# Nanobody variants against a Bradyrhizobium XRE family regulator

A glycine, with no side chain to shield its backbone, lies in a short loop between helices of the target, a DNA-binding XRE family transcriptional regulator from Bradyrhizobium. The surrounding site has both acidic and basic patches. Every structure and binding effect described here is computed, and none is measured.

Target sequence: MAEILTPTLIRAVRALLHMDQAGLAESSGISRKTISLIEANENPPEDPRRIKVLNDLQLHLEQEWGVEFTFGTKRVGEGVRLKRPYEPKQSKPKPES

Starting nanobody (VHH): EVQLVESGGGLVQPGGSLRLSCAASGFTISGGYWSWVRQAPGKGLEWVADINGASGDTYYVDSVKGRFTISRDNAKKSLYLQMNSLRAEDTAVYYCARITVGDTIGREIAHRGQGTLVTVSS

The predicted pose of the binder on its target:
């Protein structure tokens, strides 16, 4: 069973971490354009390059931001949670409107 | 603010070895894609090696495969390039870079250091 980030999981984790797409791009090193394309496409990825980008993003979020993903089963829907209470690290520049 | 500082360059004989280091501040190494790039005198930039800080996956240009090893130490916020079996054509300024990756082939340098000179000569 492949466990791959969905657009919904990515939007949910961004909300938990108080990030827009630009913030996630800066944090992960994945281009803002690619993040936007990923979030806009509900179809499961088939391109190995896209699958690798999604795997890299998951590892980054788990390692750097302490998140935990649930990828859904017969009994459990997908979700994302923080392993620890959210703590703002420092004041960050606000995203440009 | 991201700052990258390269060190470890110098003069070495053909067949010799050098280890380049890159100290990063402002980001953790686990937060991105990192590269060594080089520029020989009068030439353009050449991508030498890449590493993803989280996964540890690497890529090398064919001319250095088997001779160079990219690595990182996330706790020390450092990136390394071990260069063995050096050749005259490896002479270049070597830069440590944080890159932006998409699902296309292109790489874009987001941040780059000032570089460290490696000269391979008798």
């Amino acid at each position: 069973m492949a466990e791959i980030l969905t657009p919904t999981l990515i939007r949910a984790v961004r909300a938990l971490l108080h990030m827009d797409q630009a913030g996630l791009a800066e944090s992960s090193g994945i281009s803002r354009k690619t993040i936007s394309l990923i979030e806009a496409n509900e179809n499961p990825p088939e391109d190995p390059r896209r699958i690798k980008v999604l795997n890299d993003l998951q590892l980054h979020l788990e390692q750097e931001w302490g998140v935990e993903f649930t990828f859904g089963t017969k009994r459990v829907g997908e979700g994302v949670r923080l392993k620890r209470p959210y703590e703002p690290k420092q004041s960050k520049p606000k995203p440009e409107s | 603010e991201v700052q990258l500082v390269e060190s470890g360059g110098g003069l070495v004989q053909p067949g010799g070895s050098l280890r380049l280091s890159c100290a990063a501040s402002g980001f953790t190494i686990s937060g991105g894609y990192w590269s060594w790039v080089r520029q020989a005198p009068g030439k353009g930039l050449e991508w030498v090696a890449d590493i993803n800080g989280a996964s540890g996956d690497t890529y090398y240009v064919d001319s250095v495969k088997g001779r160079f090893t990219i690595s990182r130490d996330n706790a020390k916020k450092s990136l390394y390039l071990q260069m063995n079996s050096l050749r005259a054509e490896d002479t270049a300024v070597y830069y440590c870079a944080r890159i932006t990756v998409g699902d296309t082939i292109g790489r874009e340098i987001a941040h780059r250091g000032q570089g460290t000179l490696v000269t391979v000569s008798s």

Numbering is sequential along each chain, with no antibody scheme. Residues belong to the binder unless marked as the target's. Each design is made from, and compared with, the best so far, called the template.

In the first template, V101 of CDR3 hydrogen-bonds backbone to backbone with that glycine, target G29, and with target S31. R98 bonds to the backbone of target E26 and S27, and D103 forms a salt bridge with target R50. From CDR1, Y33 hydrogen-bonds to target D56, while D57 of CDR2 pairs with target K52.

## Design 1: I99E

I99E in CDR3 ranks lower than the template. I99 only grazes target G29, and the variant cannot be placed reliably. A charge may be poorly tolerated here, but the contacts do not establish why.

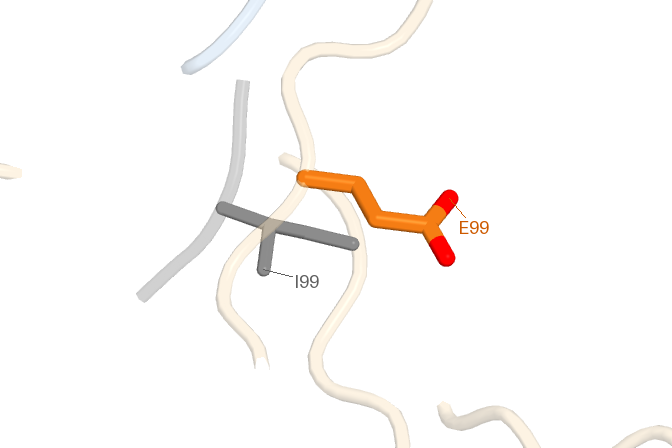
I99E, with the old side chain gray and the new one orange; target residues, blue in close-ups, are too distant to appear here. Throughout, dashed lines are the polar contacts of just the one model drawn; a bond that most other predictions lack is treated as absent in the text.

## Design 2: V101I

With V101I in CDR3, predicted binding is reduced. Valine pairs its backbone with target G29 and S31, while the variant has no dependable pose. Isoleucine adds just one carbon, which suggests little spare room where the backbones meet.

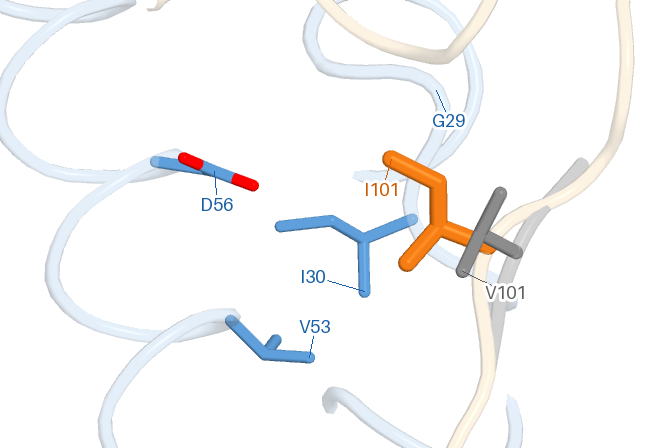
V101I beside target G29, I30, V53 and D56.

## Design 3: G102K

G102K, also in CDR3, is predicted to bind worse. The glycine lightly touches target S31, T34 and V53, and the lysine's placement is uncertain. A long, positive side chain may fit poorly in a loop that approaches target R50.

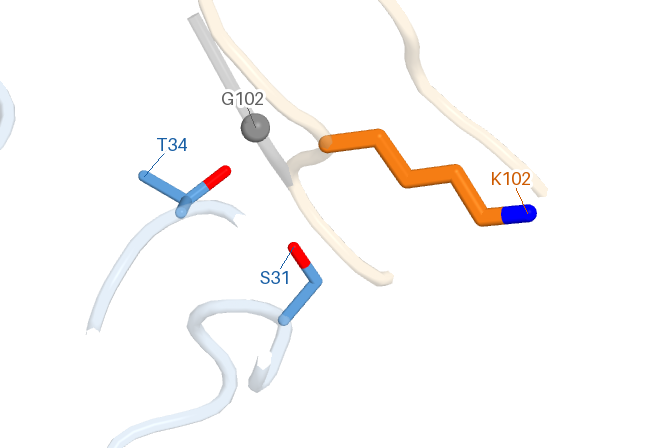
G102K with target S31 and T34.

## Design 4: F27Y and G31Q

The CDR1 edits F27Y and G31Q together rank higher. Where G31 only brushes the surface, Q31 hydrogen-bonds to target H60 and Q63 and rests against target H60 and E64. Its amide can both donate and accept hydrogen bonds, which suits this polar helix face. F27 lies against target E26, whereas Y27 only skims target E26 and E96.

T28 gains packing on target E96, while the hydrogen bonds from S30 to target E64 and from A54 to target Q63 disappear. Neither edit is isolated, and both enter the template.

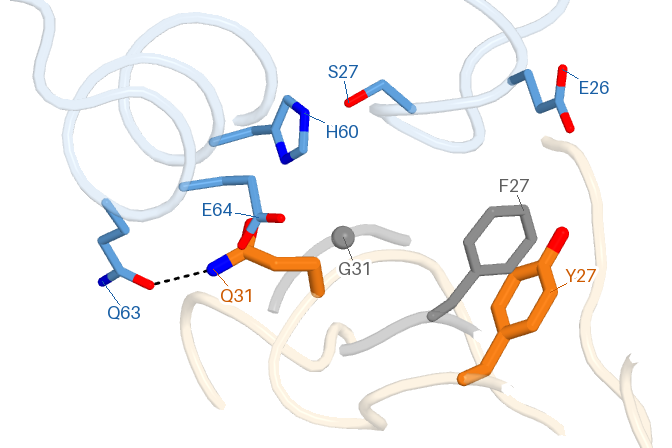
F27Y and G31Q with target E26, S27, H60, Q63 and E64.

## Design 5: Q31H and G102T

Combining Q31H in CDR1 with G102T in CDR3 makes predicted affinity far lower. No reliable pose emerges. Histidine may fail to reproduce the glutamine's bonds to target H60 and Q63, or branched threonine may crowd target S31 and T34.

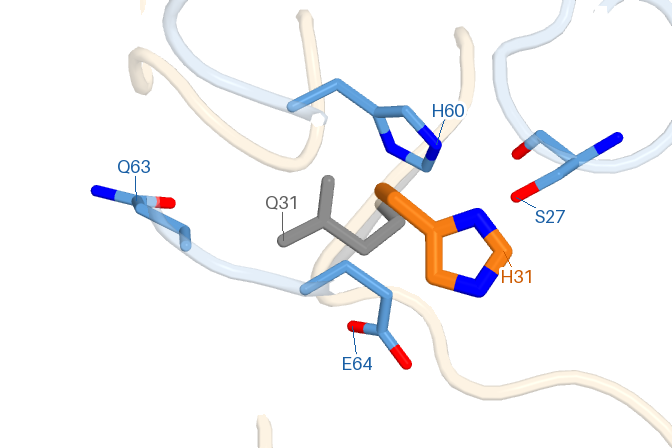
Q31H near target S27, H60, Q63 and E64.

## Design 6: T28S, N52W, R98N and D103H

T28S, N52W, R98N and D103H, spanning all three CDRs, are strongly disfavored by the calculation. In the template, T28 lies against target E96, N52 grazes target D56, R98 bonds to the backbone of target E26, and D103 pairs with target R50. The variant's contacts are uncertain. Removing two charged contact residues and adding a bulky ring offers several possible causes.

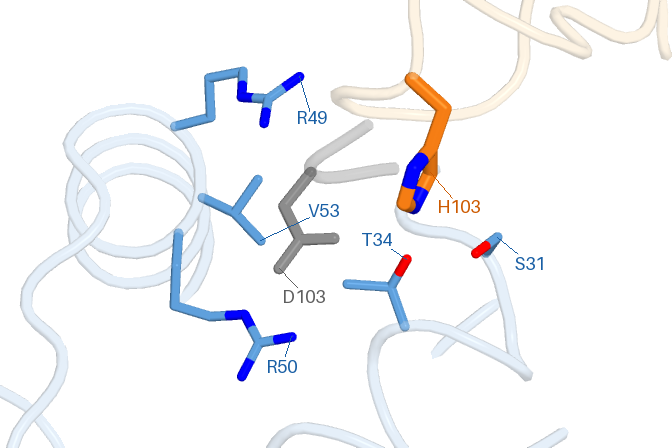
D103H laid onto the template's pose, with target S31, T34, R49, R50 and V53.

## Design 7: V101I

On the current template, V101I ranks far lower. Again, valine's backbone pairing with target G29 and S31 gives way to an uncertain pose. The CDR1 edits evidently do not make isoleucine acceptable.

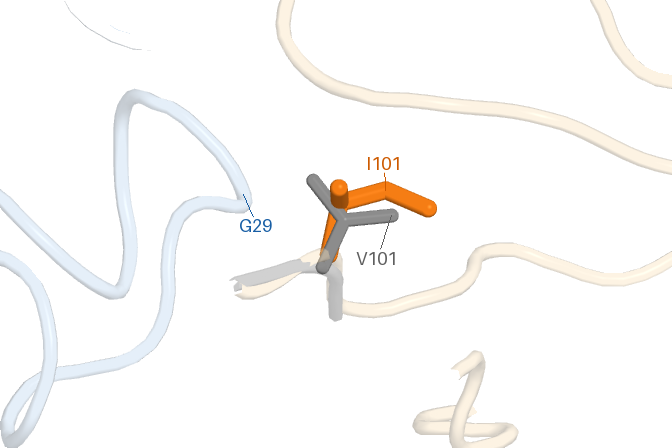
V101I next to target G29.

## Design 8: A54T and V101Q

Predicted binding is greatly reduced by A54T in CDR2 together with V101Q in CDR3. A54 makes a small hydrophobic contact with target L59, and V101 lies along the target's loop. Both replacements are larger and more polar, but without a trustworthy pose their effects cannot be separated.

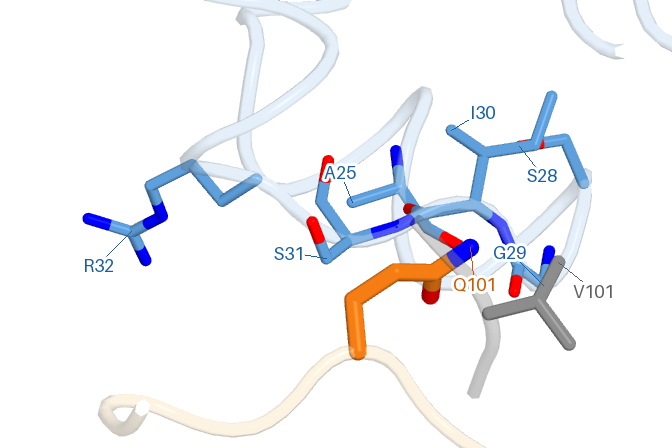
V101Q laid onto the template's pose, near target A25 and the stretch from S28 to R32.

## Design 9: V101Q

V101Q alone is predicted to bind far worse, so a large loss does not require A54T. The variant has no reliable placement. Glutamine could in principle make valine's backbone bonds to target G29 and S31, so valine's compact shape and preference for an extended backbone may be what matters.

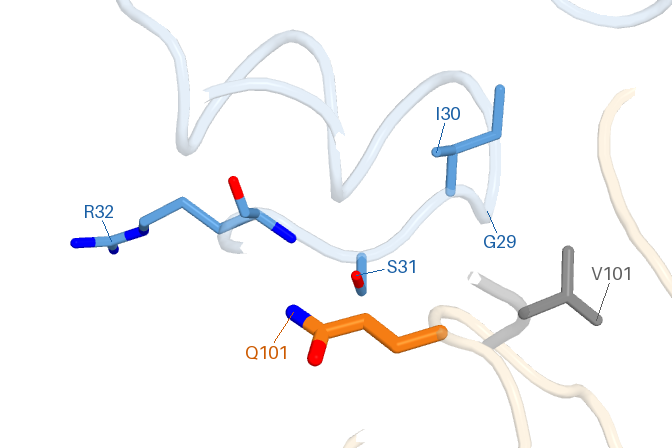
V101Q overlaid on the template's pose, with target G29, I30, S31 and R32.

## Design 10: R98Y and D103L

The CDR3 pair R98Y and D103L ranks far lower. In the template, R98 bonds to the backbone of target E26, and D103 sits against target T34, R49 and R50. Leucine cannot keep the salt bridge to target R50, and tyrosine lacks arginine's charge. The pose is too uncertain to assign the loss to either.

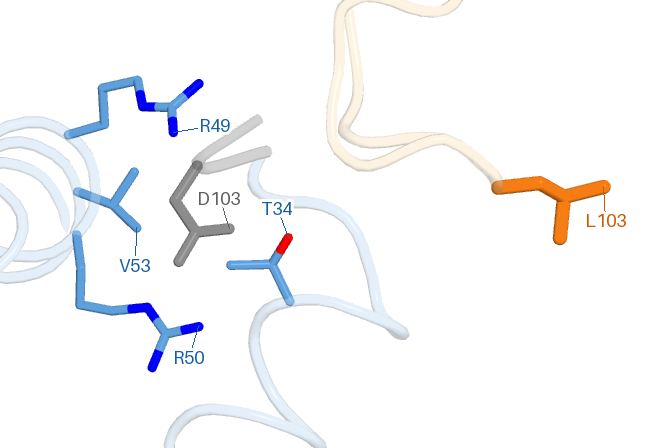
D103L laid onto the template's pose, with target T34, R49, R50 and V53.

## Design 11: Q31G, D57S, I99T and G102D

Predicted affinity is higher with Q31G, D57S, I99T and G102D. Returning to G31 gives up the glutamine's bonds to target H60 and Q63. In CDR2, D57S sacrifices a salt bridge with target K52 but removes a negative charge close to target D56, leaving light contact with both. In CDR3, T99 grazes target G29 as isoleucine does, and D102 gains a hydrogen bond to target T34.

The pose shifts: N52 packs against target D56, S55 hydrogen-bonds to it, and A54 moves from target L59 to target H60. Relief of repulsion may let CDR2 settle around target D56, though no edit can be credited alone. All four are carried forward, alongside Y27.

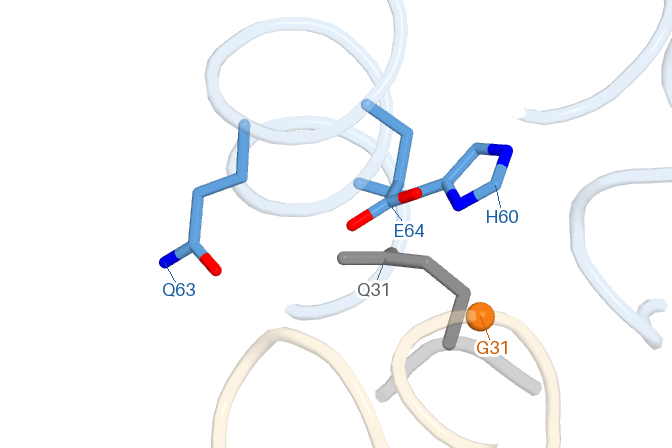
Q31G with target H60, Q63 and E64.

## Design 12: G32N

The calculation strongly disfavors G32N in CDR1. G32 lightly touches target S27, S28 and G29, while asparagine holds no consistent contact. D103 gains packing on target R49, which does not explain the loss. Glycine may be needed for its small size or backbone flexibility.

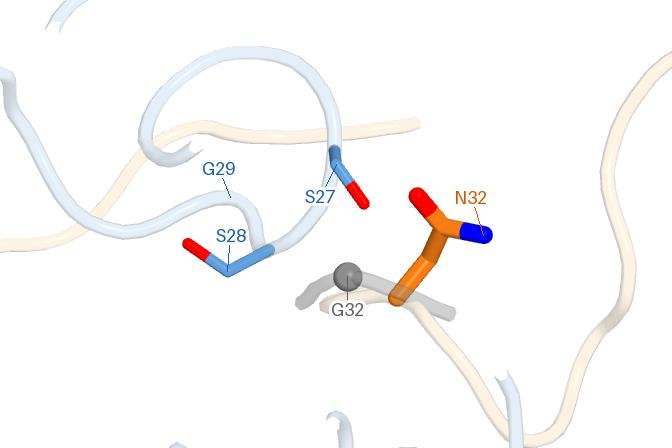
G32N beside target S27, S28 and G29.

## Design 13: Y33R and D103W

Y33R in CDR1 with D103W in CDR3 is predicted to bind far worse. Y33 packs against target G29, I30 and D56 and hydrogen-bonds to the last, but R33 finds no lasting contact despite its complementary charge. W103 loses the salt bridge, keeps the backbone bond to target T34, and extends to target I38 and P45.

In the shifted pose, D102 gains contact with target S31, while target D56 loses its N52 packing and S55 hydrogen bond. Disruption around target D56 is a plausible cause, although this design does not separate the edits.

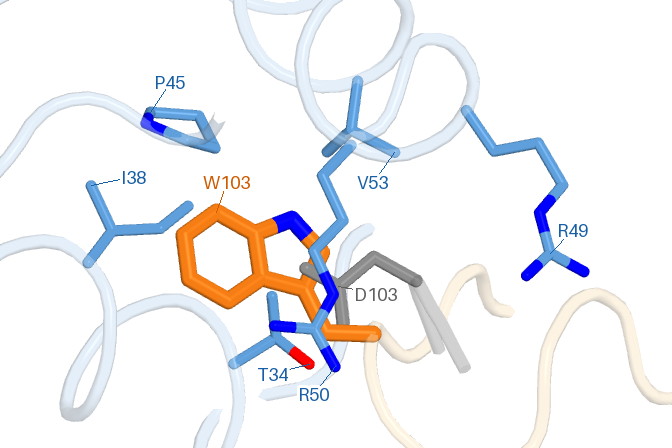
D103W among target T34, I38, P45, R49, R50 and V53.

## Design 14: V101Y and D102K

With V101Y and D102K in CDR3, predicted affinity is much lower. Y101 retains the backbone pairing with target G29 and S31, so those bonds alone are not enough. K102 loses the hydrogen bond to target T34. T104 gains contact with target R49, but D103 no longer packs against target T34, R50 or V53, suggesting that one or both larger side chains disturb the loop's fit.

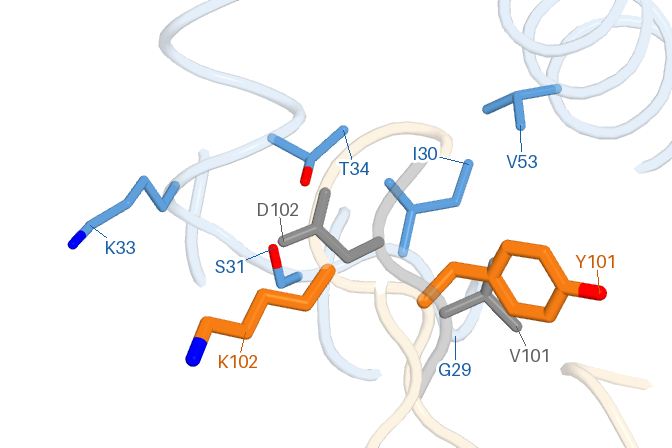
V101Y and D102K with target G29, I30, S31, K33, T34 and V53.

## Design 15: S57A

S57A in CDR2 ranks lower. Serine lightly touches target K52 and D56, whereas alanine keeps no regular contact. D103 also trades packing on target V53 for contacts with target R49. A neutral hydroxyl may suit these neighboring opposite charges better than a methyl group does.

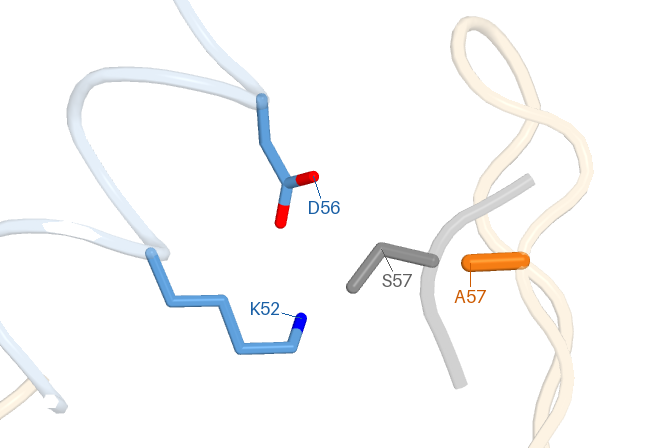
S57A near target K52 and D56.

## Design 16: S55R and D102Y

Predicted binding is sharply reduced with S55R in CDR2 and D102Y in CDR3. In the template, S55 hydrogen-bonds to target D56 and rests on target L59, while D102 bonds to target T34. The variant cannot be positioned with confidence. Either bulky replacement could obstruct a close polar contact.

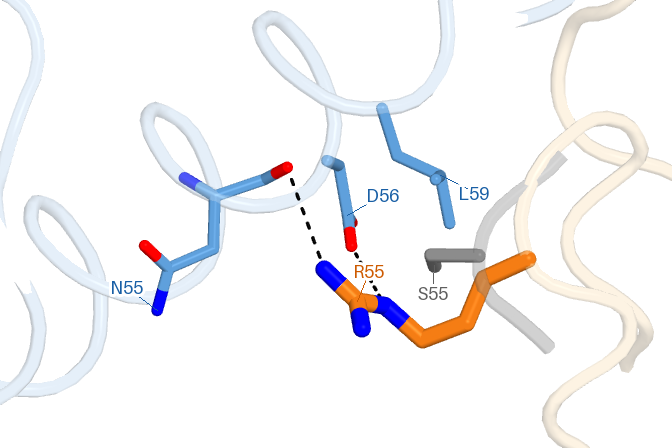
S55R with target N55, D56 and L59.

## Design 17: R98S

R98S in CDR3 ranks far lower. Arginine reaches the backbone of target E26 and S27, while serine makes no stable contact. These target residues lie at the end of a helix, where exposed carbonyls suit a positive hydrogen-bond donor. Serine probably lacks the necessary reach and charge.

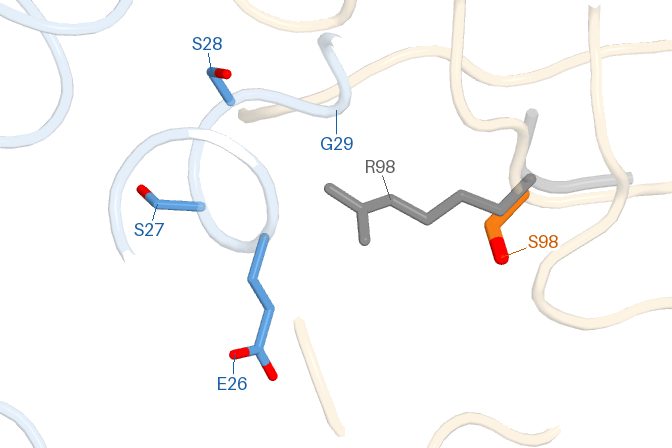
R98S with target E26, S27, S28 and G29.

## Design 18: I105G

I105G in CDR3 is predicted to bind better. I105 has no persistent target contact, and G105 only grazes target R49. The pose shifts and D102 loses its hydrogen bond to target T34, so the contacts do not explain the gain. Glycine may let the loop adopt a less strained shape. The edit joins the template.

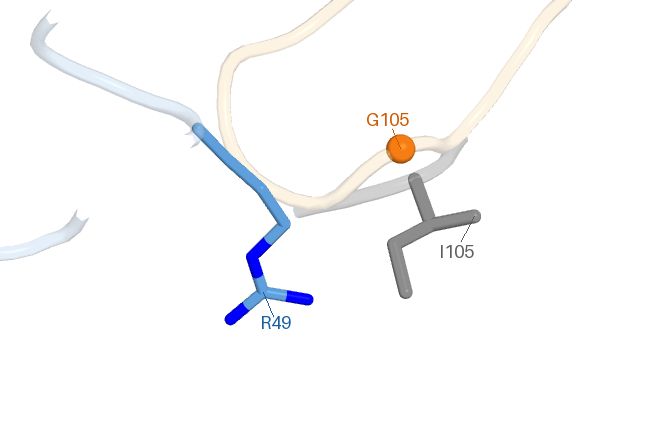
I105G near target R49.

## Design 19: D103W

With D103W alone in CDR3, predicted binding is essentially unchanged. Tryptophan keeps the backbone bond to target T34 and the packing on target T34 and R50. It loses the salt bridge but adds target L37, I38 and V53, and T58 gains a backbone hydrogen bond to target K52.

Hydrophobic contact appears to offset the lost charge pair. This points toward Y33R as the main liability in design 13, although the templates differ. The template keeps D103.

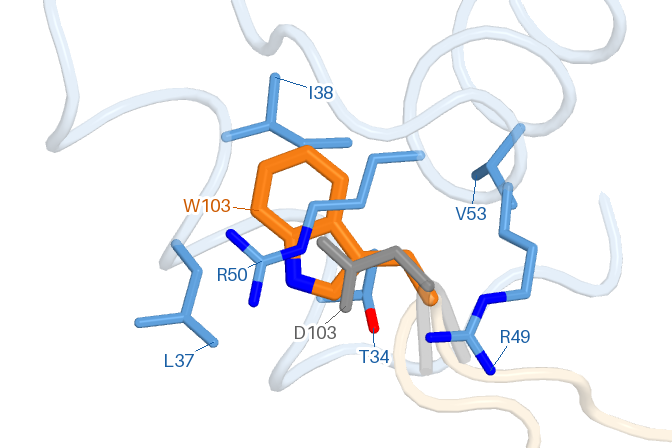
D103W among target T34, L37, I38, R49, R50 and V53.

## The final design

Design 18 is the best overall, differing from the start by F27Y, D57S, I99T, G102D and I105G. It ranks far higher than the start, and its interface is predicted with confidence.

Final sequence: EVQLVESGGGLVQPGGSLRLSCAASGYTISGGYWSWVRQAPGKGLEWVADINGASGSTYYVDSVKGRFTISRDNAKKSLYLQMNSLRAEDTAVYYCARTTVDDTGGREIAHRGQGTLVTVSS

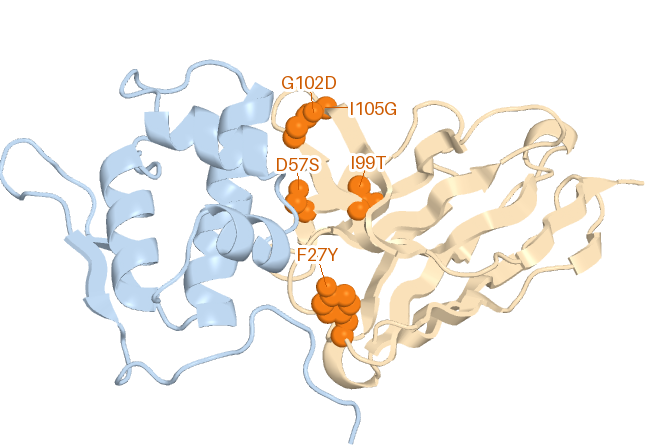
The final complex, with the target pale blue, the binder pale orange and the side chains that differ from the start as orange spheres.

## What this target wants from a binder

The predictions favor a CDR3 that lies backbone to backbone along target G29 and S31. They prefer valine at 101, where even isoleucine is disfavored, and arginine at 98 to reach the backbone of target E26 and S27. Position 103 accepts either aspartate, pairing with target R50, or tryptophan, covering the adjacent hydrophobic surface.

Around target D56, the favored binder side chains are neutral and polar: Y33, N52, S55 and S57, the last hydrogen-bonding to target K52 in the final model. At the edge, Y27 rests on target P93, while S30 and the A54 backbone bond to target E64 and Q63, respectively. Glycine is preferred to asparagine at 32 and to isoleucine at 105. Y27, T99 and D102 are supported only as parts of combined edits.

The predictions argue against glutamate at 99, lysine at 102, a larger residue at 101, shortening R98 or removing the S57 hydroxyl. More tentatively, since the evidence comes from combined edits, they disfavor arginine at 33 or 55, even beside the negative charge of target D56.